A lysine, the only positively charged residue in the site, sits on a helix beside a hydrophobic strand and a few scattered acids. This patch belongs to a PTS EIIB type-3 domain-containing protein from Coriobacteriaceae, and the binder is a nanobody. All the structures and binding effects described here come from computation, not experiment.

Target: MKWMLCCFAGMTTSILGAKLEEEARGRGLDVEVKVFPIAEAESAMDGMQAILLGPHVKYMAEELAKTAGDIPIYIIPPQDFGMMNTKKIVDAVLEAIG

Starting nanobody: QVQLQESGGGLVQAGGSLRLSCAASGGLSGLNMIAWFRQAPGKAREFAAGILLYDGSTDYEDSVKGRFTISRDNAKNTMYLQMNSLKPEDTAVYYCAATRVLDIDGLPREKLYNYWGKGTQVTVSS

The two are predicted to dock like this:
């Protein structure tokens, strides 16, 4: 599976992406987390099973939903983003995928 | 695409009850937030009740709390709005809405919903 992860600028996004892949791997899931700037999200979402938005780019959810089709969009709660609560984030994304 | 069909509207006297249904074509799979919005004559459409399919959490507009209950039946791919103790000010067209966005605090945010039913009229006479 491929998940898109978008945050506002900063290296926290790359660290969170790697930790999400590690959590998924620990569950036996083959997940690649692709990190993109929010400005590239619409052009890069093809082939993704989920779009994860950091709290600072939550305002883009309405616009992305217009082009995402069947791809679910999960807005990471600020406390889970800040604490890198990868277990809760993976749980929520898997439920959003169905 | 997801298609939503409301039913259960009608005319009822104040103090009465109605149960609205929202059936989702293709099932509830991949929908993450479902809500009822209502539009009274001459007014903007407003949030009434919503549910996160992620964990079953619900939210209600203050004026309907304790009187309205949102629920779902996943086996029938249907969401319900039980409306008790109805008042004339509850008169509105009621719309079922859904989205693939999961935002824990976003249930009342109309702009997140991109699938809409045609609406069902509820009229509460005094």
């Amino acid at each position: 599976m491929k998940w898109m992860l978008c945050c506002f600028a900063g290296m926290t996004t790359s660290i969170l992406g790697a930790k999400l892949e590690e959590e998924a791997r620990g569950r036996g899931l083959d997940v690649e987390v692709k990190v993109f700037p929010i400005a590239e999200a619409e052009s890069a979402m093809d082939g993704m099973q989920a779009i994860l938005l950091g709290p600072h780019v939550k305002y883009m959810a309405e616009e992305l939903a217009k082009t995402a089709g069947d791809i679910p969009i999960y807005i990471i709660p600020p406390q889970d983003f800040g604490m890198m609560n990868t277990k809760k984030i993976v749980d929520a994304v898997l439920e959003a995928i169905g | 695409q997801v298609q939503l069909q409301e039913s259960g509207g009608g005319l009822v006297q104040a103090g009465g009850s109605l149960r609205l249904s929202c059936a989702a074509s293709g099932g509830l799979s991949g929908l993450n937030m479902i809500a009822w919005f209502r539009q009274a004559p001459g007014k903007a459409r407003e949030f009434a009740a919503g549910i996160l399919l992620y964990d079953g959490s619900t939210d209600y507009e203050d004026s309907v709390k304790g009187r309205f209950t949102i629920s779902r039946d996943n086996a029938k791919n249907t969401m319900y709005l039980q409306m008790n103790s109805l008042k004339p000010e509850d008169t509105a067209v009621y719309y079922c809405a859904a989205t693939r966005v999961l935002d824990i605090d976003g249930l009342p945010r109309e702009k997140l919903y991109n699938y809409w039913g045609k609406g069902t009229q509820v009229t509460v006479s005094s």

Numbering runs sequentially along each chain, without an antibody scheme. At the start, the nanobody's CDR3 forms backbone hydrogen bonds with the target strand Ile73–Ile75, while CDR1 and CDR2 meet the helix carrying Ala92, Glu95 and Ala96. Swaps are always in the nanobody, and each variant is built from and compared with the best design so far.

The first variant is R100Y/L102W/K111R/L112N, all in CDR3. Arg100 salt-bridges the target's Asp70, Leu102 packs against Tyr74, and both hydrogen-bond to the strand. Lys111 touches the target's Glu62, and Leu112 touches Ala61 and Glu62. It ranks far worse, with no reliable bound structure. Losing the salt bridge or crowding the strand could be responsible, but the swaps can't be separated.

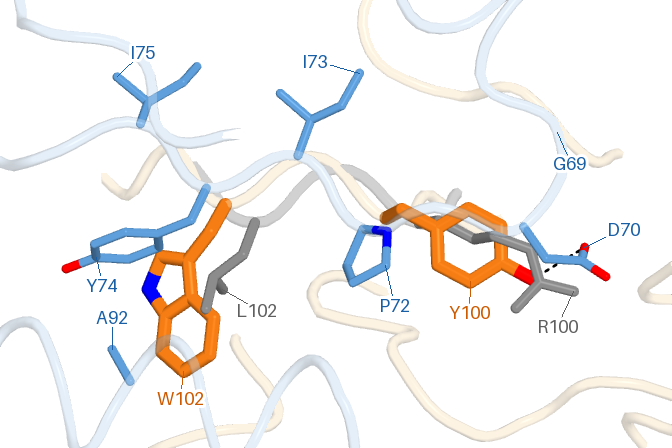
L102W and R100Y near the target's Asp70, Ile73 and Tyr74, with old side chains gray, new ones orange and target residues blue. In every panel, a dashed line is a polar contact in that particular model; the description keeps to bonds found in a majority of the models.

In V101I/R109E, the outgoing Val101 touches only the target's Ile73, and Arg109 lies near the like-charged Lys58. Predicted binding is stronger, and both swaps are kept. Ile101 reaches Ala61, Ala65, Ile73 and Ile75, and Glu109 salt-bridges Lys58, although the nanobody's Lys111 and Leu112 stop packing on Glu62. Fuller hydrophobic packing and turning repulsion into attraction are both plausible contributors.

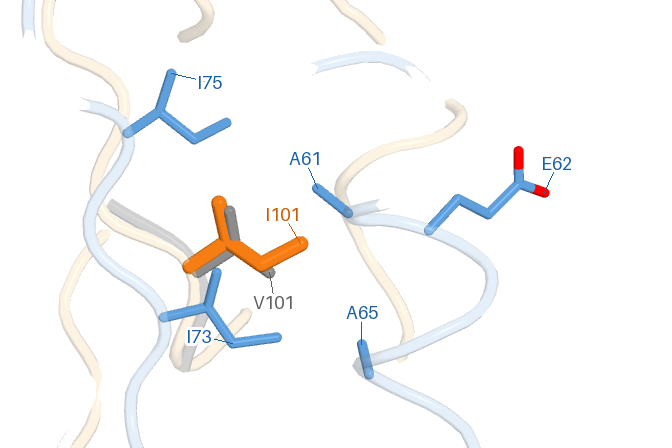
V101I among the target's Ala61, Ala65, Ile73 and Ile75.

Y54A/S57T changes CDR2, where Tyr54 now rests on the target's Glu95 alone and Ser57 has no lasting contact. The ranking is about unchanged, and neither swap is adopted. Ala54 still touches Glu95, suggesting that the aromatic ring is dispensable.

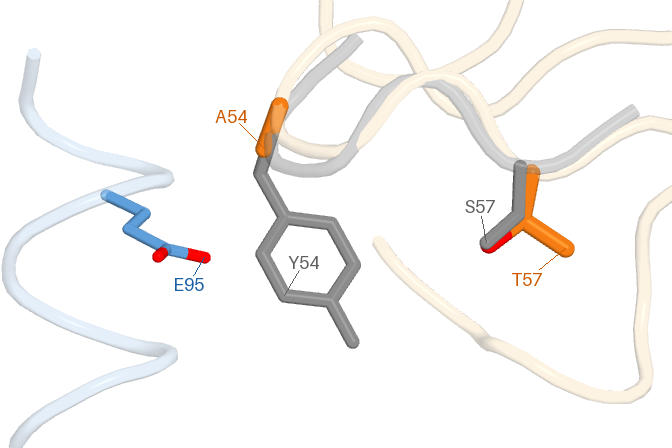
Y54A and S57T with the target's Glu95.

N32W/L102V replaces CDR1's Asn32, which sits against the target's Ala96, and Leu102 on the strand. Predicted affinity decreases sharply, and no dependable pose emerges. Tryptophan may be too bulky against the helix, or valine too short to cover Tyr74.

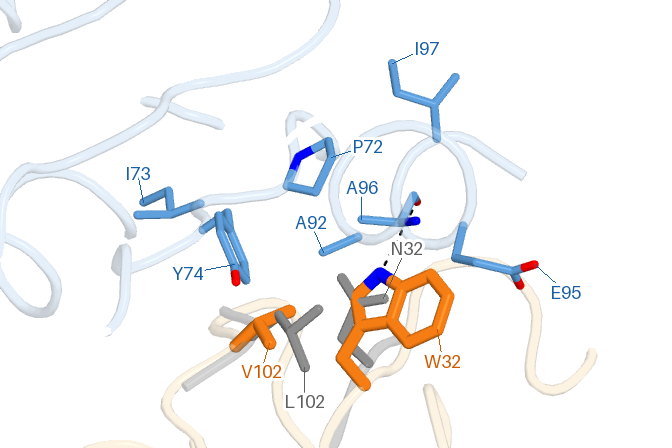
L102V and N32W near the target's Tyr74 and Ala96.

N32L/L102Y/D103A/E109K revisits those two positions and also replaces Asp103 and Glu109, both salt-bridged to the target's Lys58. This is predicted to diminish binding greatly. Leu32 still meets Ala96, Tyr102 keeps the strand bonds and adds Pro77, and a few contacts appear elsewhere. However, Ala103 retains only its packing on Ile75, and Lys109 makes no stable contact. Leaving Lys58 without either acid is a likely cost.

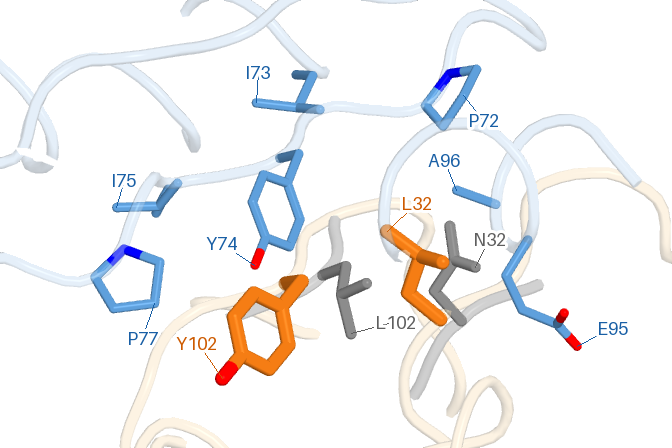
L102Y and N32L beside the target's Tyr74, Pro77 and Ala96.

N32V/R100I exchanges Asn32, next to the target's Ala96, and Arg100, paired with Asp70. The variant ranks worse. Val32 keeps the Ala96 contact, and Ile100 packs on Ala65 and Ile73 with its backbone bond intact. The Asp70 salt bridge is gone, as is the one from Glu109 to Lys58, and the extra packing apparently doesn't compensate.

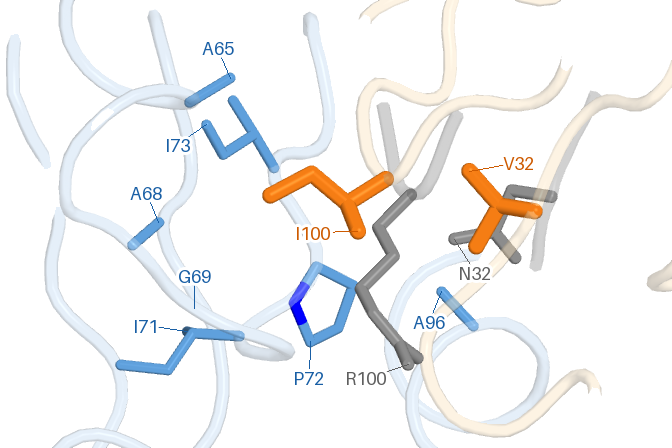
R100I and N32V with the target's Ala65, Ile73 and Ala96.

Y54I/I101D/L102I/E109R alters the nanobody's contacts with Glu95 (Tyr54), the hydrophobic patch (Ile101), the strand (Leu102) and Lys58 (Glu109). Predicted binding is much weaker, and the complex can't be modelled with confidence. Aspartate among nonpolar side chains and a positive charge back beside Lys58 are the chemical suspects.

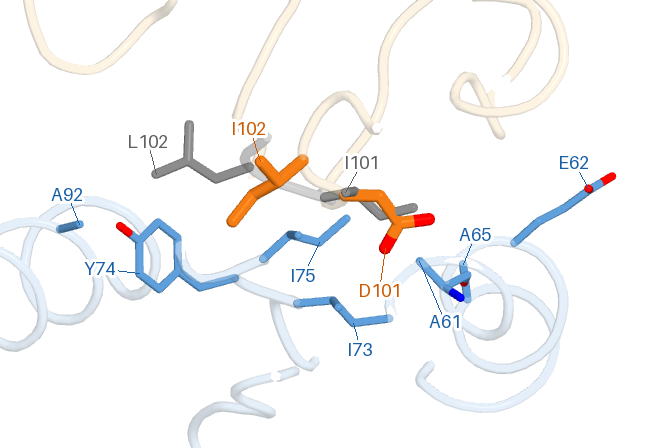
L102I and I101D, overlaid on the earlier design's pose, near the target's Ala61, Ile73 and Tyr74.

G30D/K111F involves CDR1's Gly30, which has no regular target contact, and Lys111, which only grazes the target's Glu62. It ranks far worse and yields no trustworthy pose. Such sparse contacts don't explain the drop.

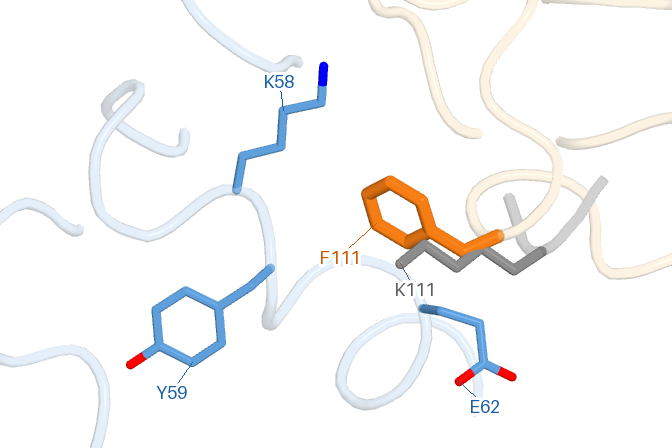
K111F near the target's Lys58, Tyr59 and Glu62.

G30S/L53N/D55S/S57T changes CDR1 and CDR2 residues that have no steady hold on the target. Predicted affinity increases, so all four swaps carry forward. The new residues also stay clear of the target, but the nanobody's Asn32 gains a hydrogen bond to the Ala96 backbone. The loops may be settling differently, though no single swap can take the credit.

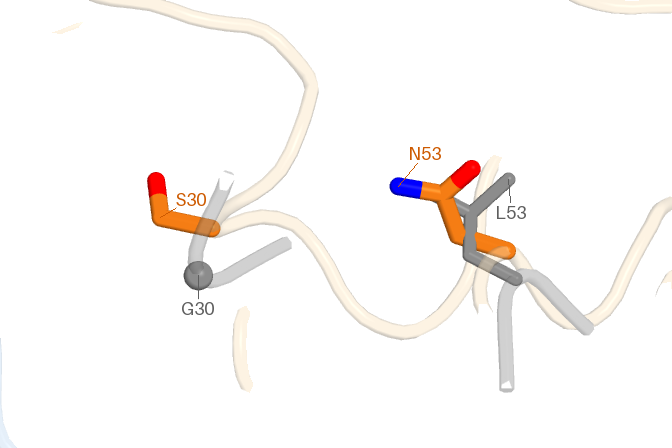
G30S and L53N, with no target residue close enough to draw.

Y54F/D103A takes the hydroxyl off Tyr54, at the target's Glu95, and the carboxylate off Asp103, which pairs with Lys58 and packs on Ile75. Predicted binding weakens. Phe54 and Ala103 keep their packing, but the salt bridge disappears and the nanobody's Ile104 leaves Pro77. Since position 54 tolerated alanine earlier, losing the acid is the likelier cause.

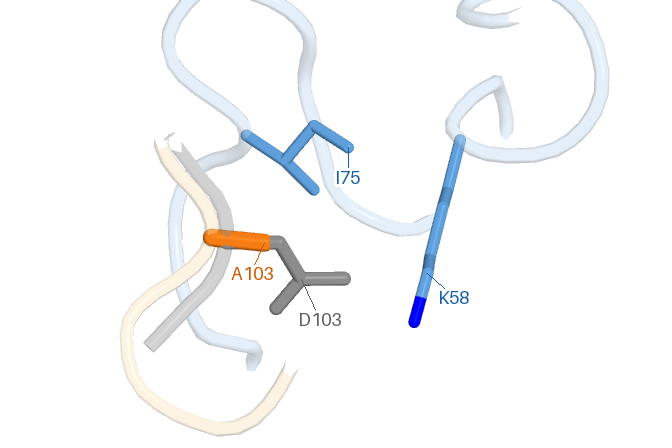
D103A beside the target's Lys58 and Ile75.

N32W/I104F enlarges Asn32, now hydrogen-bonded to the target's Ala96, and Ile104, which leans on Pro77. The pair is predicted to diminish binding severely, leaving no credible pose. Both variants with Trp32 end this way, hinting at limited room, although each carries another swap.

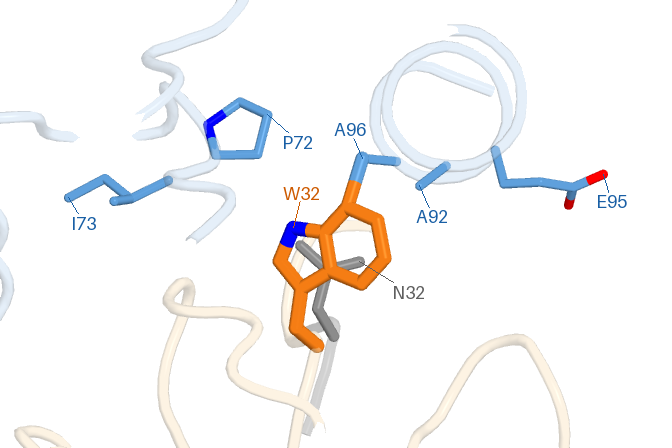
N32W near the target's Glu95 and Ala96.

In Y54W/Y115P, Tyr54 starts against the target's Glu95, and CDR3's Tyr115 just brushes Gly69. The result ranks far worse. Trp54 still packs on Glu95, while Pro115 has no persistent contact. These small differences don't account for the loss, but proline might distort the base of CDR3.

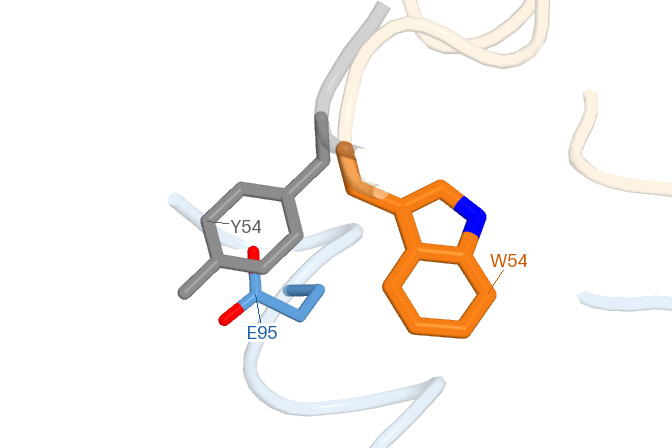
Y54W against the target's Glu95.

D105N/P108S replaces two CDR3 residues with no stable target contact. It is predicted to boost binding and becomes the best design so far. Asn105 lightly touches the target's Pro77, and Ser108 stays off the surface. That is too little to explain the gain, which may instead reflect the loop's shape or charge.

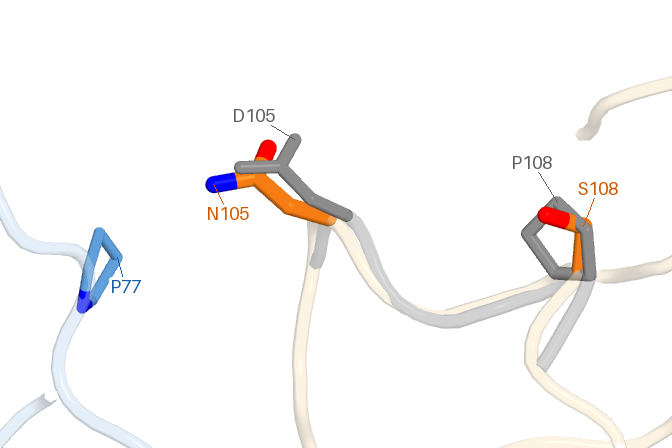
D105N and P108S with the target's Pro77.

Y54L/N105A/L112T/N114L changes Tyr54, on the target's Glu95, and three CDR3 residues with glancing contacts: Asn105 with Pro77, Leu112 with Ala61 and Ile75, and Asn114 with Ala65. Predicted affinity falls steeply, and the binding pose becomes uncertain. The contacts point to no clear culprit.

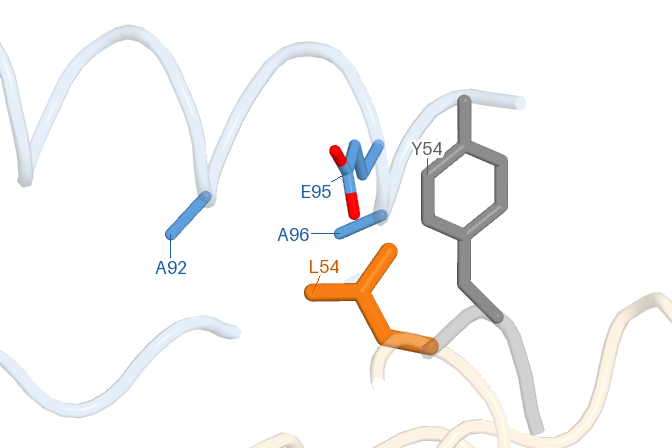
Y54L near the target's Ala92, Glu95 and Ala96.

N32R/L112I swaps Asn32, bonded to the target's Ala96 backbone, and Leu112, which skims Ala61 and Ile75. This one ranks far worse. Arg32 preserves both the hydrogen bond and the packing, and Ile112 grazes Glu62 and Ile75, so the contacts leave the decline unexplained.

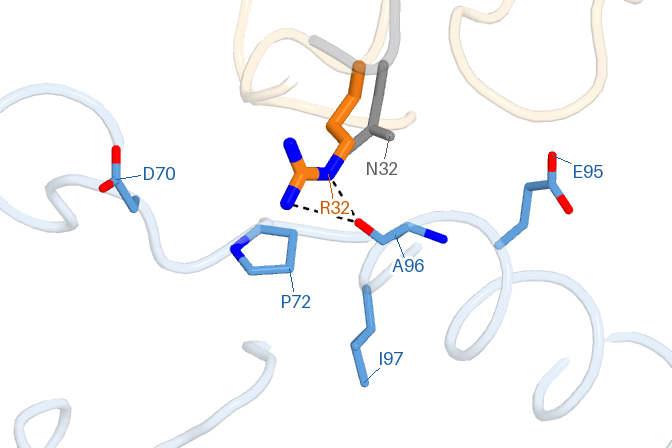
N32R near the target's Asp70, Glu95 and Ala96.

R100M/I101K/E109Y/K111N replaces Arg100 and Glu109, the partners of the target's Asp70 and Lys58, along with Ile101 in the hydrophobic patch and Lys111 at the edge of Glu62. Predicted binding is far weaker, with no convincing complex. Removing two salt bridges while putting a charge into a nonpolar patch probably costs too much.

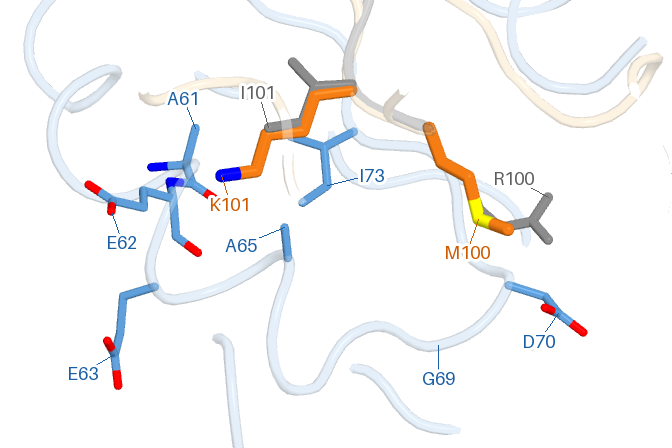
R100M and I101K, overlaid on the earlier design's pose, near the target's Ala61, Asp70 and Ile73.

The best design overall combines V101I/R109E, G30S/L53N/D55S/S57T and D105N/P108S. It ranks far better than the starting nanobody, and its interface is modelled with confidence.

Final nanobody: QVQLQESGGGLVQAGGSLRLSCAASGGLSSLNMIAWFRQAPGKAREFAAGILNYSGTTDYEDSVKGRFTISRDNAKNTMYLQMNSLKPEDTAVYYCAATRILDINGLSEEKLYNYWGKGTQVTVSS

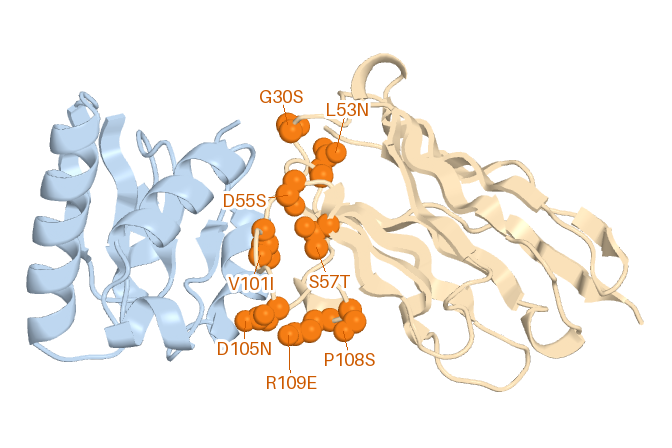
The final complex, with the target pale blue, the nanobody pale orange and side chains that differ from the start as orange spheres.

The predictions favor a CDR3 that bonds to the backbone of the target's Ile73 and Ile75 through positions 100 and 102, with hydrophobic side chains around it. Ile101 covers the target's Ala61, Ala65, Ile73 and Ile75, Leu102 covers Tyr74, Ala92 and Ala96, and Ile104 meets Pro77. Complementary charges flank this core: arginine at 100 for the target's Asp70, and acids at 103 and 109 for Lys58. In CDR1, the modest, polar Asn32 suits the Ala96 backbone, while position 54 seems not to need a ring against Glu95.

They disfavor charge at 101, a positive residue at 109, removal of the salt bridges, bulky residues at 32 and replacement of Leu102. Each of these was tested only alongside other swaps, so treat them as tendencies. Loop positions with little or no target contact also deserve attention, since changing them moves predicted binding in both directions.